Client: My target is (S)-2-haloacid dehalogenase from Sagittula, and the site is a surface of helices and loops beside a short stretch of strand.

Target sequence: MAKVVVFDAYGTLFDVAAAARVVAEEPGRAALAAVWGQVAEDWRRKQLEYSWLRAVTGDYVPFWNLTMDGLDWAMERAGLDDPELRERLLAVYWELPAYREVPFMLAALKAKGVGTAILSNGSRDMLEGAVDSSGVGLYLDEVLSVEAVRVFKPARAVYDMVGTAFGTAPGEVLFVSSNGWDAAGAAAYGFETVWVNRGDLPMDRLMAKPDHVLNDLTTIPERV

Starting minibinder, 89 residues: MDLEGFSPEVREFVAELQELLERLENGDESLEEVAADYRRFLEPLFARFYLNQVTLSREERRVLYRLARAIARKIRERRAEERRRRRRR

This is the structural model for those sequences.
Amino acid sequence: MAKVVVFDAYGTLFDVAAAARVVAEEPGRAALAAVWGQVAEDWRRKQLEYSWLRAVTGDYVPFWNLTMDGLDWAMERAGLDDPELRERLLAVYWELPAYREVPFMLAALKAKGVGTAILSNGSRDMLEGAVDSSGVGLYLDEVLSVEAVRVFKPARAVYDMVGTAFGTAPGEVLFVSSNGWDAAGAAAYGFETVWVNRGDLPMDRLMAKPDHVLNDLTTIPERV
Amino acid sequence: MDLEGFSPEVREFVAELQELLERLENGDESLEEVAADYRRFLEPLFARFYLNQVTLSREERRVLYRLARAIARKIRERRAEERRRRRRR
Repeated sequence: MAKVVVFDAYGTLFDVAAAARVVAEEPGRAALAAVWGQVAEDWRRKQLEYSWLRAVTGDYVPFWNLTMDGLDWAMERAGLDDPELRERLLAVYWELPAYREVPFMLAALKAKGVGTAILSNGSRDMLEGAVDSSGVGLYLDEVLSVEAVRVFKPARAVYDMVGTAFGTAPGEVLFVSSNGWDAAGAAAYGFETVWVNRGDLPMDRLMAKPDHVLNDLTTIPERV
Repeated sequence: MDLEGFSPEVREFVAELQELLERLENGDESLEEVAADYRRFLEPLFARFYLNQVTLSREERRVLYRLARAIARKIRERRAEERRRRRRR
């Protein structure tokens, strides 16, 4: 049985898409609304690509820098030259809600005496902002940022942080992520893993497969 | 700790968490009894905060989160110490 459950942050606990869609629906944002699907996809894709490439090359910068760079790329591609909109979109990362089931799921884990943590590419400030805006911080024992090891997921040094924080062997950890590549990296590292497939996507064809596939976080407490 | 501007209810929650942390630091009580008391304490906070019974300021949230993490860390530290003592026996 797992002694600690470790969660990815963005897209797993925190609903970035919901917060970002609010911006696209604001009055006066017709230009953004017309191209929002592509901008949102490009922003996410570039943010992640840059993180993987920097992990490969060893040229770490904080995830916030990559978040800004990814948005600048996506906006330039879409022909959006609007500094006010840029700042409004970036502010989303400080206005994030948790997914609806998250507070109840975390409370249930705490009632069982199970450790709880975030392990995320997000910088320390980004993660504390998300925890504050979502209101779930009372039920998180640790918030672990890759900033401490200066390399992005899925590098093994990132997953090492769990054992450092909790004194646990990999087999004592349940790792939970909505990102298939992160679930694969965690599984390869030796964690028991849950892929929370919120988007009904095909299984990634990577180095390892998750032990479980769920549609949301509701049943996580039943697995510890 | 500066609690200026905190609601009386939140000040009570802070005092309860501080007392739990002191009990863990003193070491006079069973670790698992204090850990169970902490878990029972968290249940009323959930009902009050997530069911919209109490609105917390940003500063109130930060203080409560810091104390809860301190308690969780202390419980882990003491469990590790007890495991080491049992192995040496």

Consultant: The binder lays its second and third helices across that surface. Every structure and binding effect here is a model's best guess, not a measurement. Each variant is compared with the reference, the best design so far.

Client: Would L42T with L51G be a gain or a loss for binding?

Consultant: A large predicted loss. In helix 2, binder Leu42 rests against target Lys110 and Tyr139, and Leu51 against target Phe104. The variant cannot be placed reliably. Lost hydrophobic surface is a plausible cause, but neither mutation can be singled out.

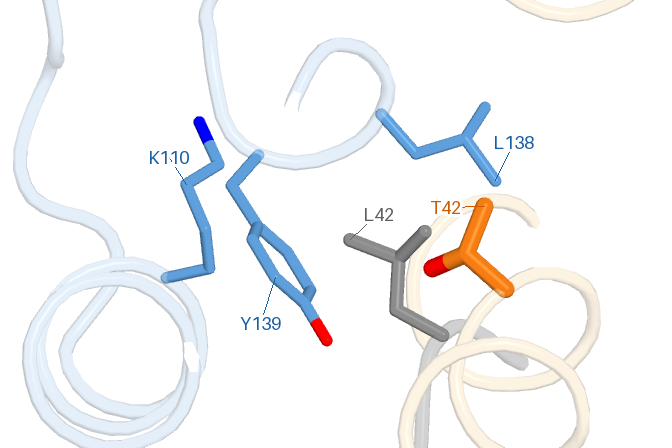
L42T beside target Lys110, Leu138 and Tyr139, with the old side chain gray, the new one orange and target residues blue. Each close-up shows one of several predicted models, with close polar atoms joined by dashes; a bond that most other predictions lack is treated as absent in the text.

Client: Claim: the R61H variant binds better than the reference. Agree or disagree?

Consultant: Disagree; it is predicted to bind far worse. Binder Arg61, in helix 3, forms a salt bridge with target Asp132 and hydrogen-bonds to its backbone. Histidine, shorter and mostly neutral, probably cannot do the same, and no dependable pose emerges.

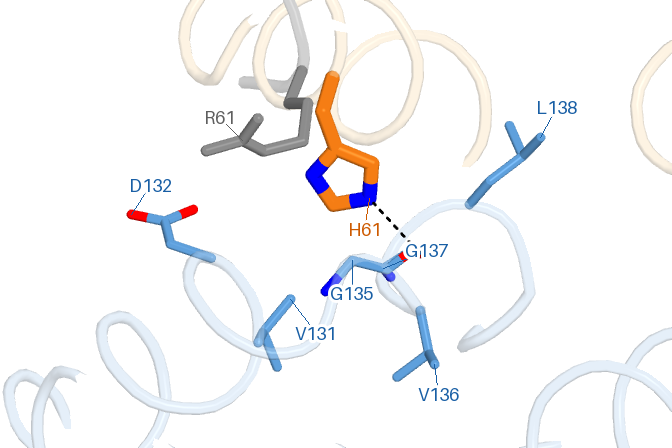
R61H near target Val131, Asp132 and Gly135.

Client: Would L51Y, R69V and R76Q together be worth keeping?

Consultant: No, predicted binding declines sharply. Binder Arg69 and Arg76, in helix 3, pair with target Glu128 and Glu142, and neutral replacements cannot form those salt bridges. The tyrosine might also crowd target Phe104, though the variant's placement is too uncertain to tell.

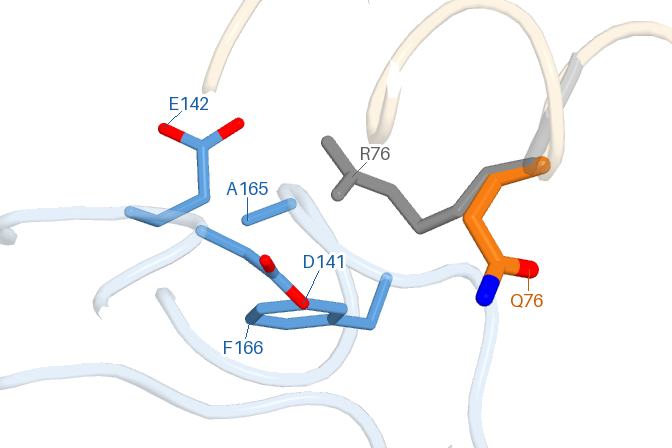
R76Q, laid onto the earlier pose, near target Glu142 and Phe166.

Client: Evaluate L42M, A72L and R83T: better binder, worse binder, or equivalent?

Consultant: A far worse binder in the prediction, with no trustworthy pose. Replacing binder Arg83 removes a like charge near target Lys3. Any benefit may be outweighed by putting bulky leucine against target Asp141, or flexible methionine against target Lys110 and Tyr139.

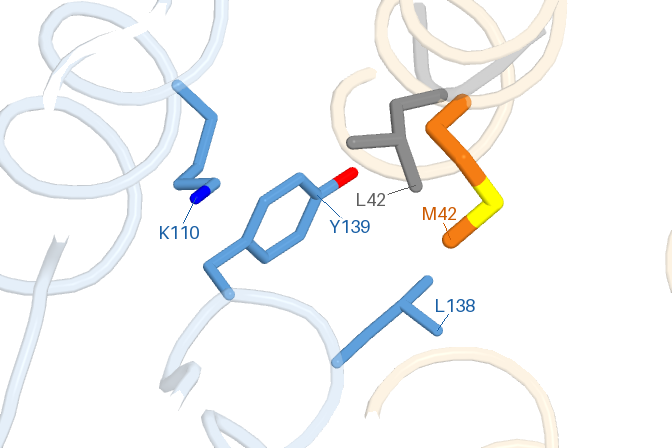
L42M, laid onto the earlier pose, near target Lys110, Leu138 and Tyr139.

Client: Is F49W a gain or a loss?

Consultant: A large computed loss. Binder Phe49, in helix 2, grazes target Leu138. Tryptophan finds no lasting contact, and binder Phe46 loses target Phe104, although Arg76 gains a hydrogen bond to the backbone of target Ala165. The larger ring may disturb the helix's seating.

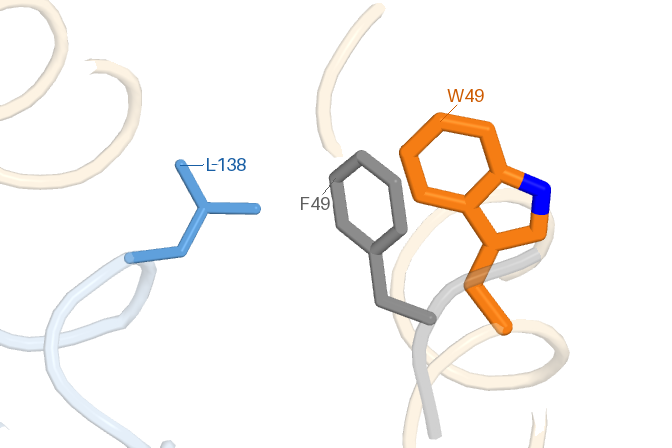
F49W beside target Leu138.

Client: Suppose I claim that D37E improves binding. Do you agree?

Consultant: I disagree; it is predicted to be about equal. This helix 2 position keeps its charge, and neither side chain engages the target steadily. The starting design remains the reference.

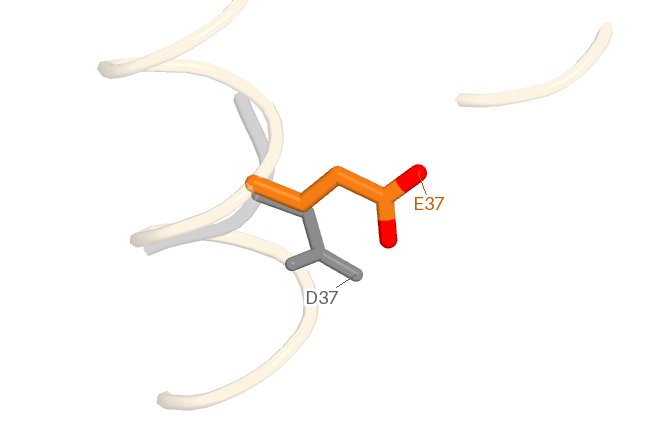
D37E, with no target residue close enough to draw.

Client: If Y50F, R69E and A72T were adopted, would they be worth keeping?

Consultant: No, modelled binding falls steeply, and the pose is unreliable. Binder Tyr50, in helix 2, hydrogen-bonds to the backbone of target Gly135 and Val136, presumably through the hydroxyl that phenylalanine lacks. R69E puts an acid where target Glu128 had a positive partner, and A72T adds bulk by target Asp141. Any of these could contribute.

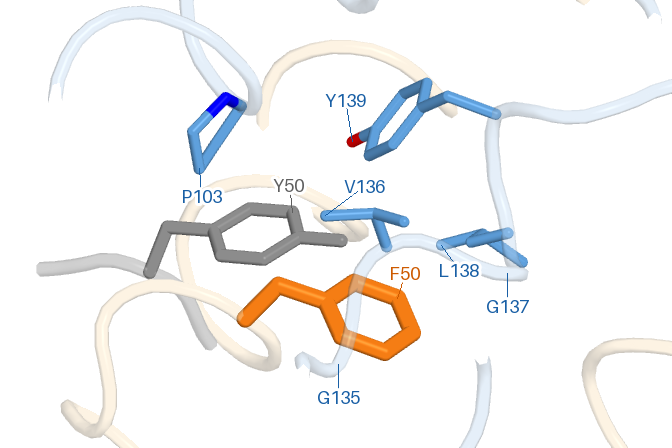
Y50F, laid onto the earlier pose, near target Pro103, Gly135, Val136 and Tyr139.

Client: How does E25R with L45T rate: better, worse or equivalent?

Consultant: Better, by prediction, and it becomes the reference. Binder position 25, in helix 1, has no steady target contact either way, while Thr45 in helix 2 meets target Leu138 as leucine did. Binder Arg73 gains packing against target Glu142, and Arg76 a hydrogen bond to the backbone of target Ala165. The contacts don't reveal which mutation helps.

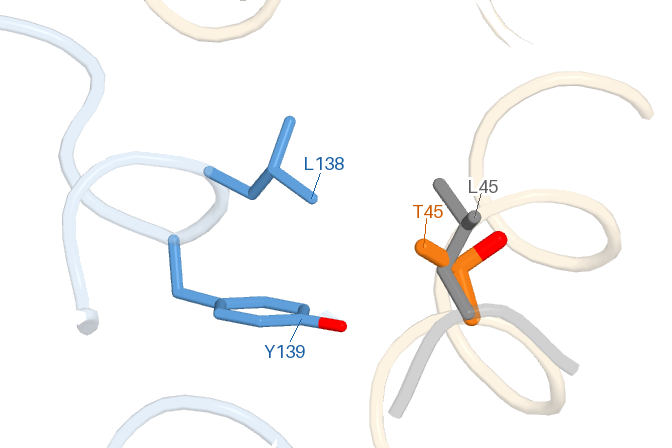
L45T beside target Leu138 and Tyr139.

Client: On this reference, would R61H be a gain or a loss?

Consultant: A large predicted loss. Binder His61 gives up target Asp132 to lie against Val131 and Gly135 and hydrogen-bond to the Gly137 backbone. Binder Arg62 takes over the salt bridge, but Tyr65 loses target Leu138 and Arg69 loses target Glu128, suggesting that helix 3 is unsettled.

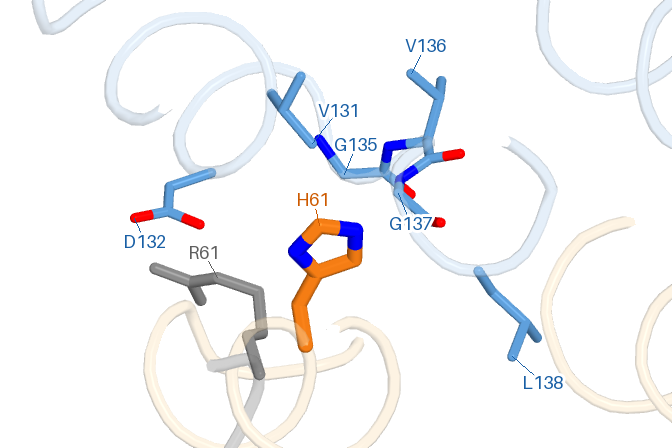
R61H near target Val131, Asp132, Gly135 and Gly137.

Client: Claim: Y50F with Y65G beats the reference. Agree or disagree?

Consultant: Disagree; expected binding is far worse, with no convincing pose. In the reference, binder Tyr50 touches target Pro103, while Tyr65 in helix 3 covers target Val131, Gly135, Gly137 and Leu138. Glycine removes that cover, but the effect cannot be separated from that of Y50F.

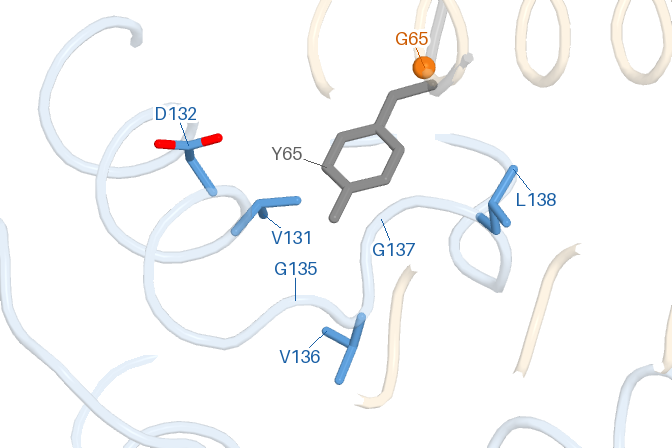
Y65G, laid onto the earlier pose, near target Val131, Gly135, Gly137 and Leu138.

Client: Would L51I, R61H and Y65G be worth adopting together?

Consultant: Yes, predicted binding improves, making this the reference. Binder Ile51 only brushes target Phe104, as leucine did. His61 sits against target Gly135, and Gly65 skims target Gly137 and Leu138. Binder Arg58 trades its salt bridge with target Asp132 for contact with Ser133 and a hydrogen bond to the Trp94 backbone, while binder Arg62 leans on Asp132. Since R61H alone fares badly, removing Tyr65 may let histidine settle against the loop, though L51I could also matter.

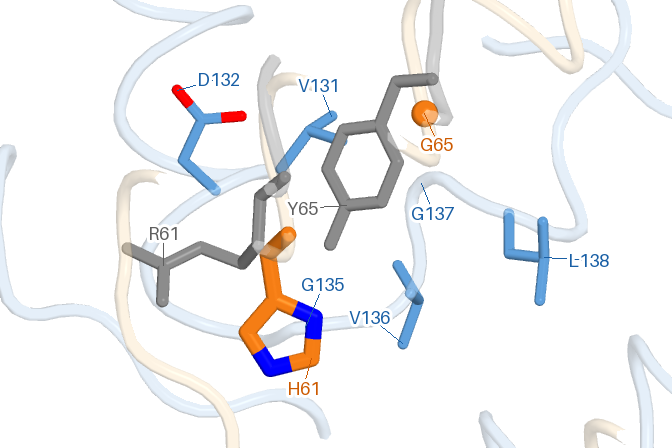
Y65G and R61H near target Asp132, Gly135, Gly137 and Leu138.

Client: Evaluate E59A: better, worse or equivalent?

Consultant: Equivalent, as modelled, so it is not carried forward. Neither residue at this helix 3 position holds the target, and binder Arg58 loses its contact with target Ser133 at no apparent cost.

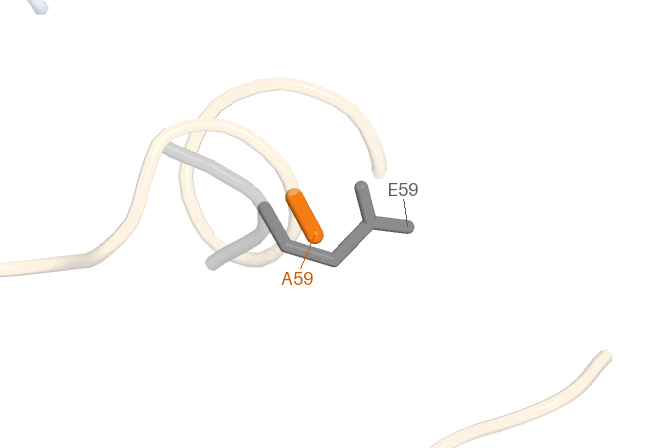
E59A, with no target residue near enough to show.

Client: Would F49I be a gain or a loss?

Consultant: A predicted gain, and the reference now includes it. Binder Phe49 rests on target Leu138, whereas isoleucine hardly reaches it. Binder Thr45 also loses Leu138, Arg69 its hydrogen bond to target Gly137, and Arg73 its packing against target Glu142. These losses don't explain the gain, but considering tryptophan's result, less bulk may suit this position.

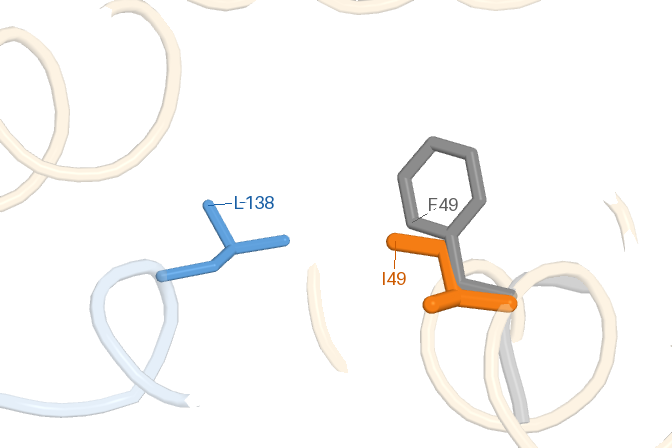
F49I beside target Leu138.

Client: Claim: K74A makes a better binder. Agree or disagree?

Consultant: Disagree; computed binding is about equal, and the reference stands. Neither side chain at this helix 3 position has a steady target partner, although binder Arg58 gains a hydrogen bond to the backbone of target Gly129.

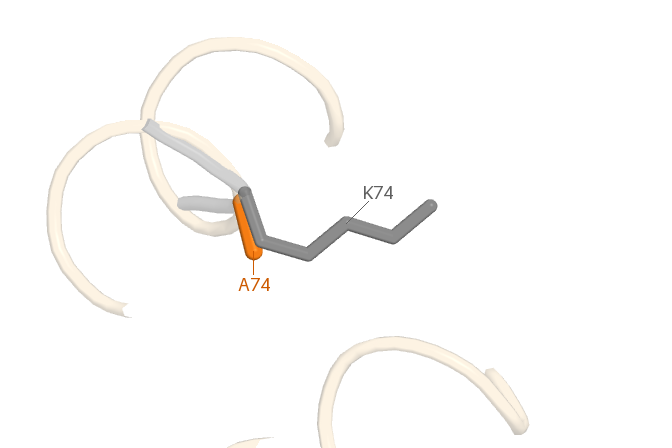
K74A, with no target residue close enough to draw.

Client: Would L20I with R40A be worth keeping?

Consultant: No, predicted binding declines. Binder positions 20, in helix 1, and 40, in helix 2, make no lasting target contact before or after, so the contacts offer no explanation. The binder's own fold may be affected.

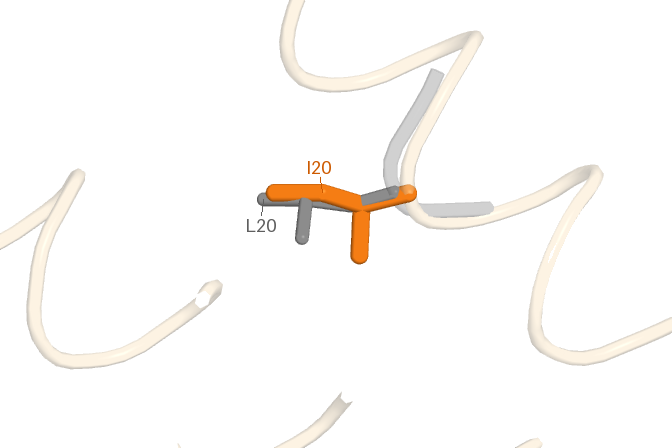
L20I, with no target residue near enough to show.

Client: Which design comes out best overall?

Consultant: The one carrying E25R, L45T, F49I, L51I, R61H and Y65G. It is predicted to bind far better than the start, with a confidently modelled interface.

Its sequence: MDLEGFSPEVREFVAELQELLERLRNGDESLEEVAADYRRFLEPTFARIYINQVTLSREEHRVLGRLARAIARKIRERRAEERRRRRRR

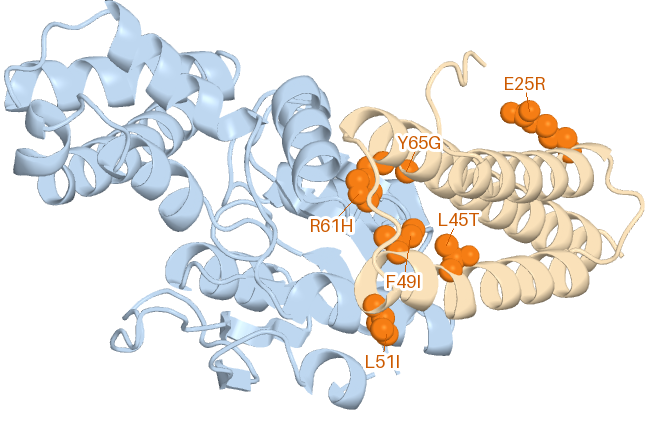
The final complex, with the target pale blue, the binder pale orange and side chains that differ from the start as orange spheres.

Client: What does this target want from a binder?

Consultant: On helix 2, the predictions favor hydrophobic and aromatic side chains. Binder Leu42, Phe46 and Tyr50 gather around target Tyr139, with Phe46 also covering Pro103, Phe104 and Ala107, and Tyr50 hydrogen-bonding to the Gly135 backbone.

On helix 3, they favor arginines facing the target's acids: binder Arg62 with Asp132, Arg66 with Glu128, and Arg73 and Arg76 with Glu142. Binder Arg69 lies along target Asp141 to Val143, and small Ala68 and Ala72 fit against target Leu138 and Asp141. Binder position 61 prefers arginine while Tyr65 is present; histidine is favored only alongside Gly65 and Ile51.

At binder position 49, they favor isoleucine and argue against tryptophan. They also discourage replacing Leu42, Tyr50, Arg69 or Arg76, or enlarging Ala72, though those warnings rest only on combined mutations.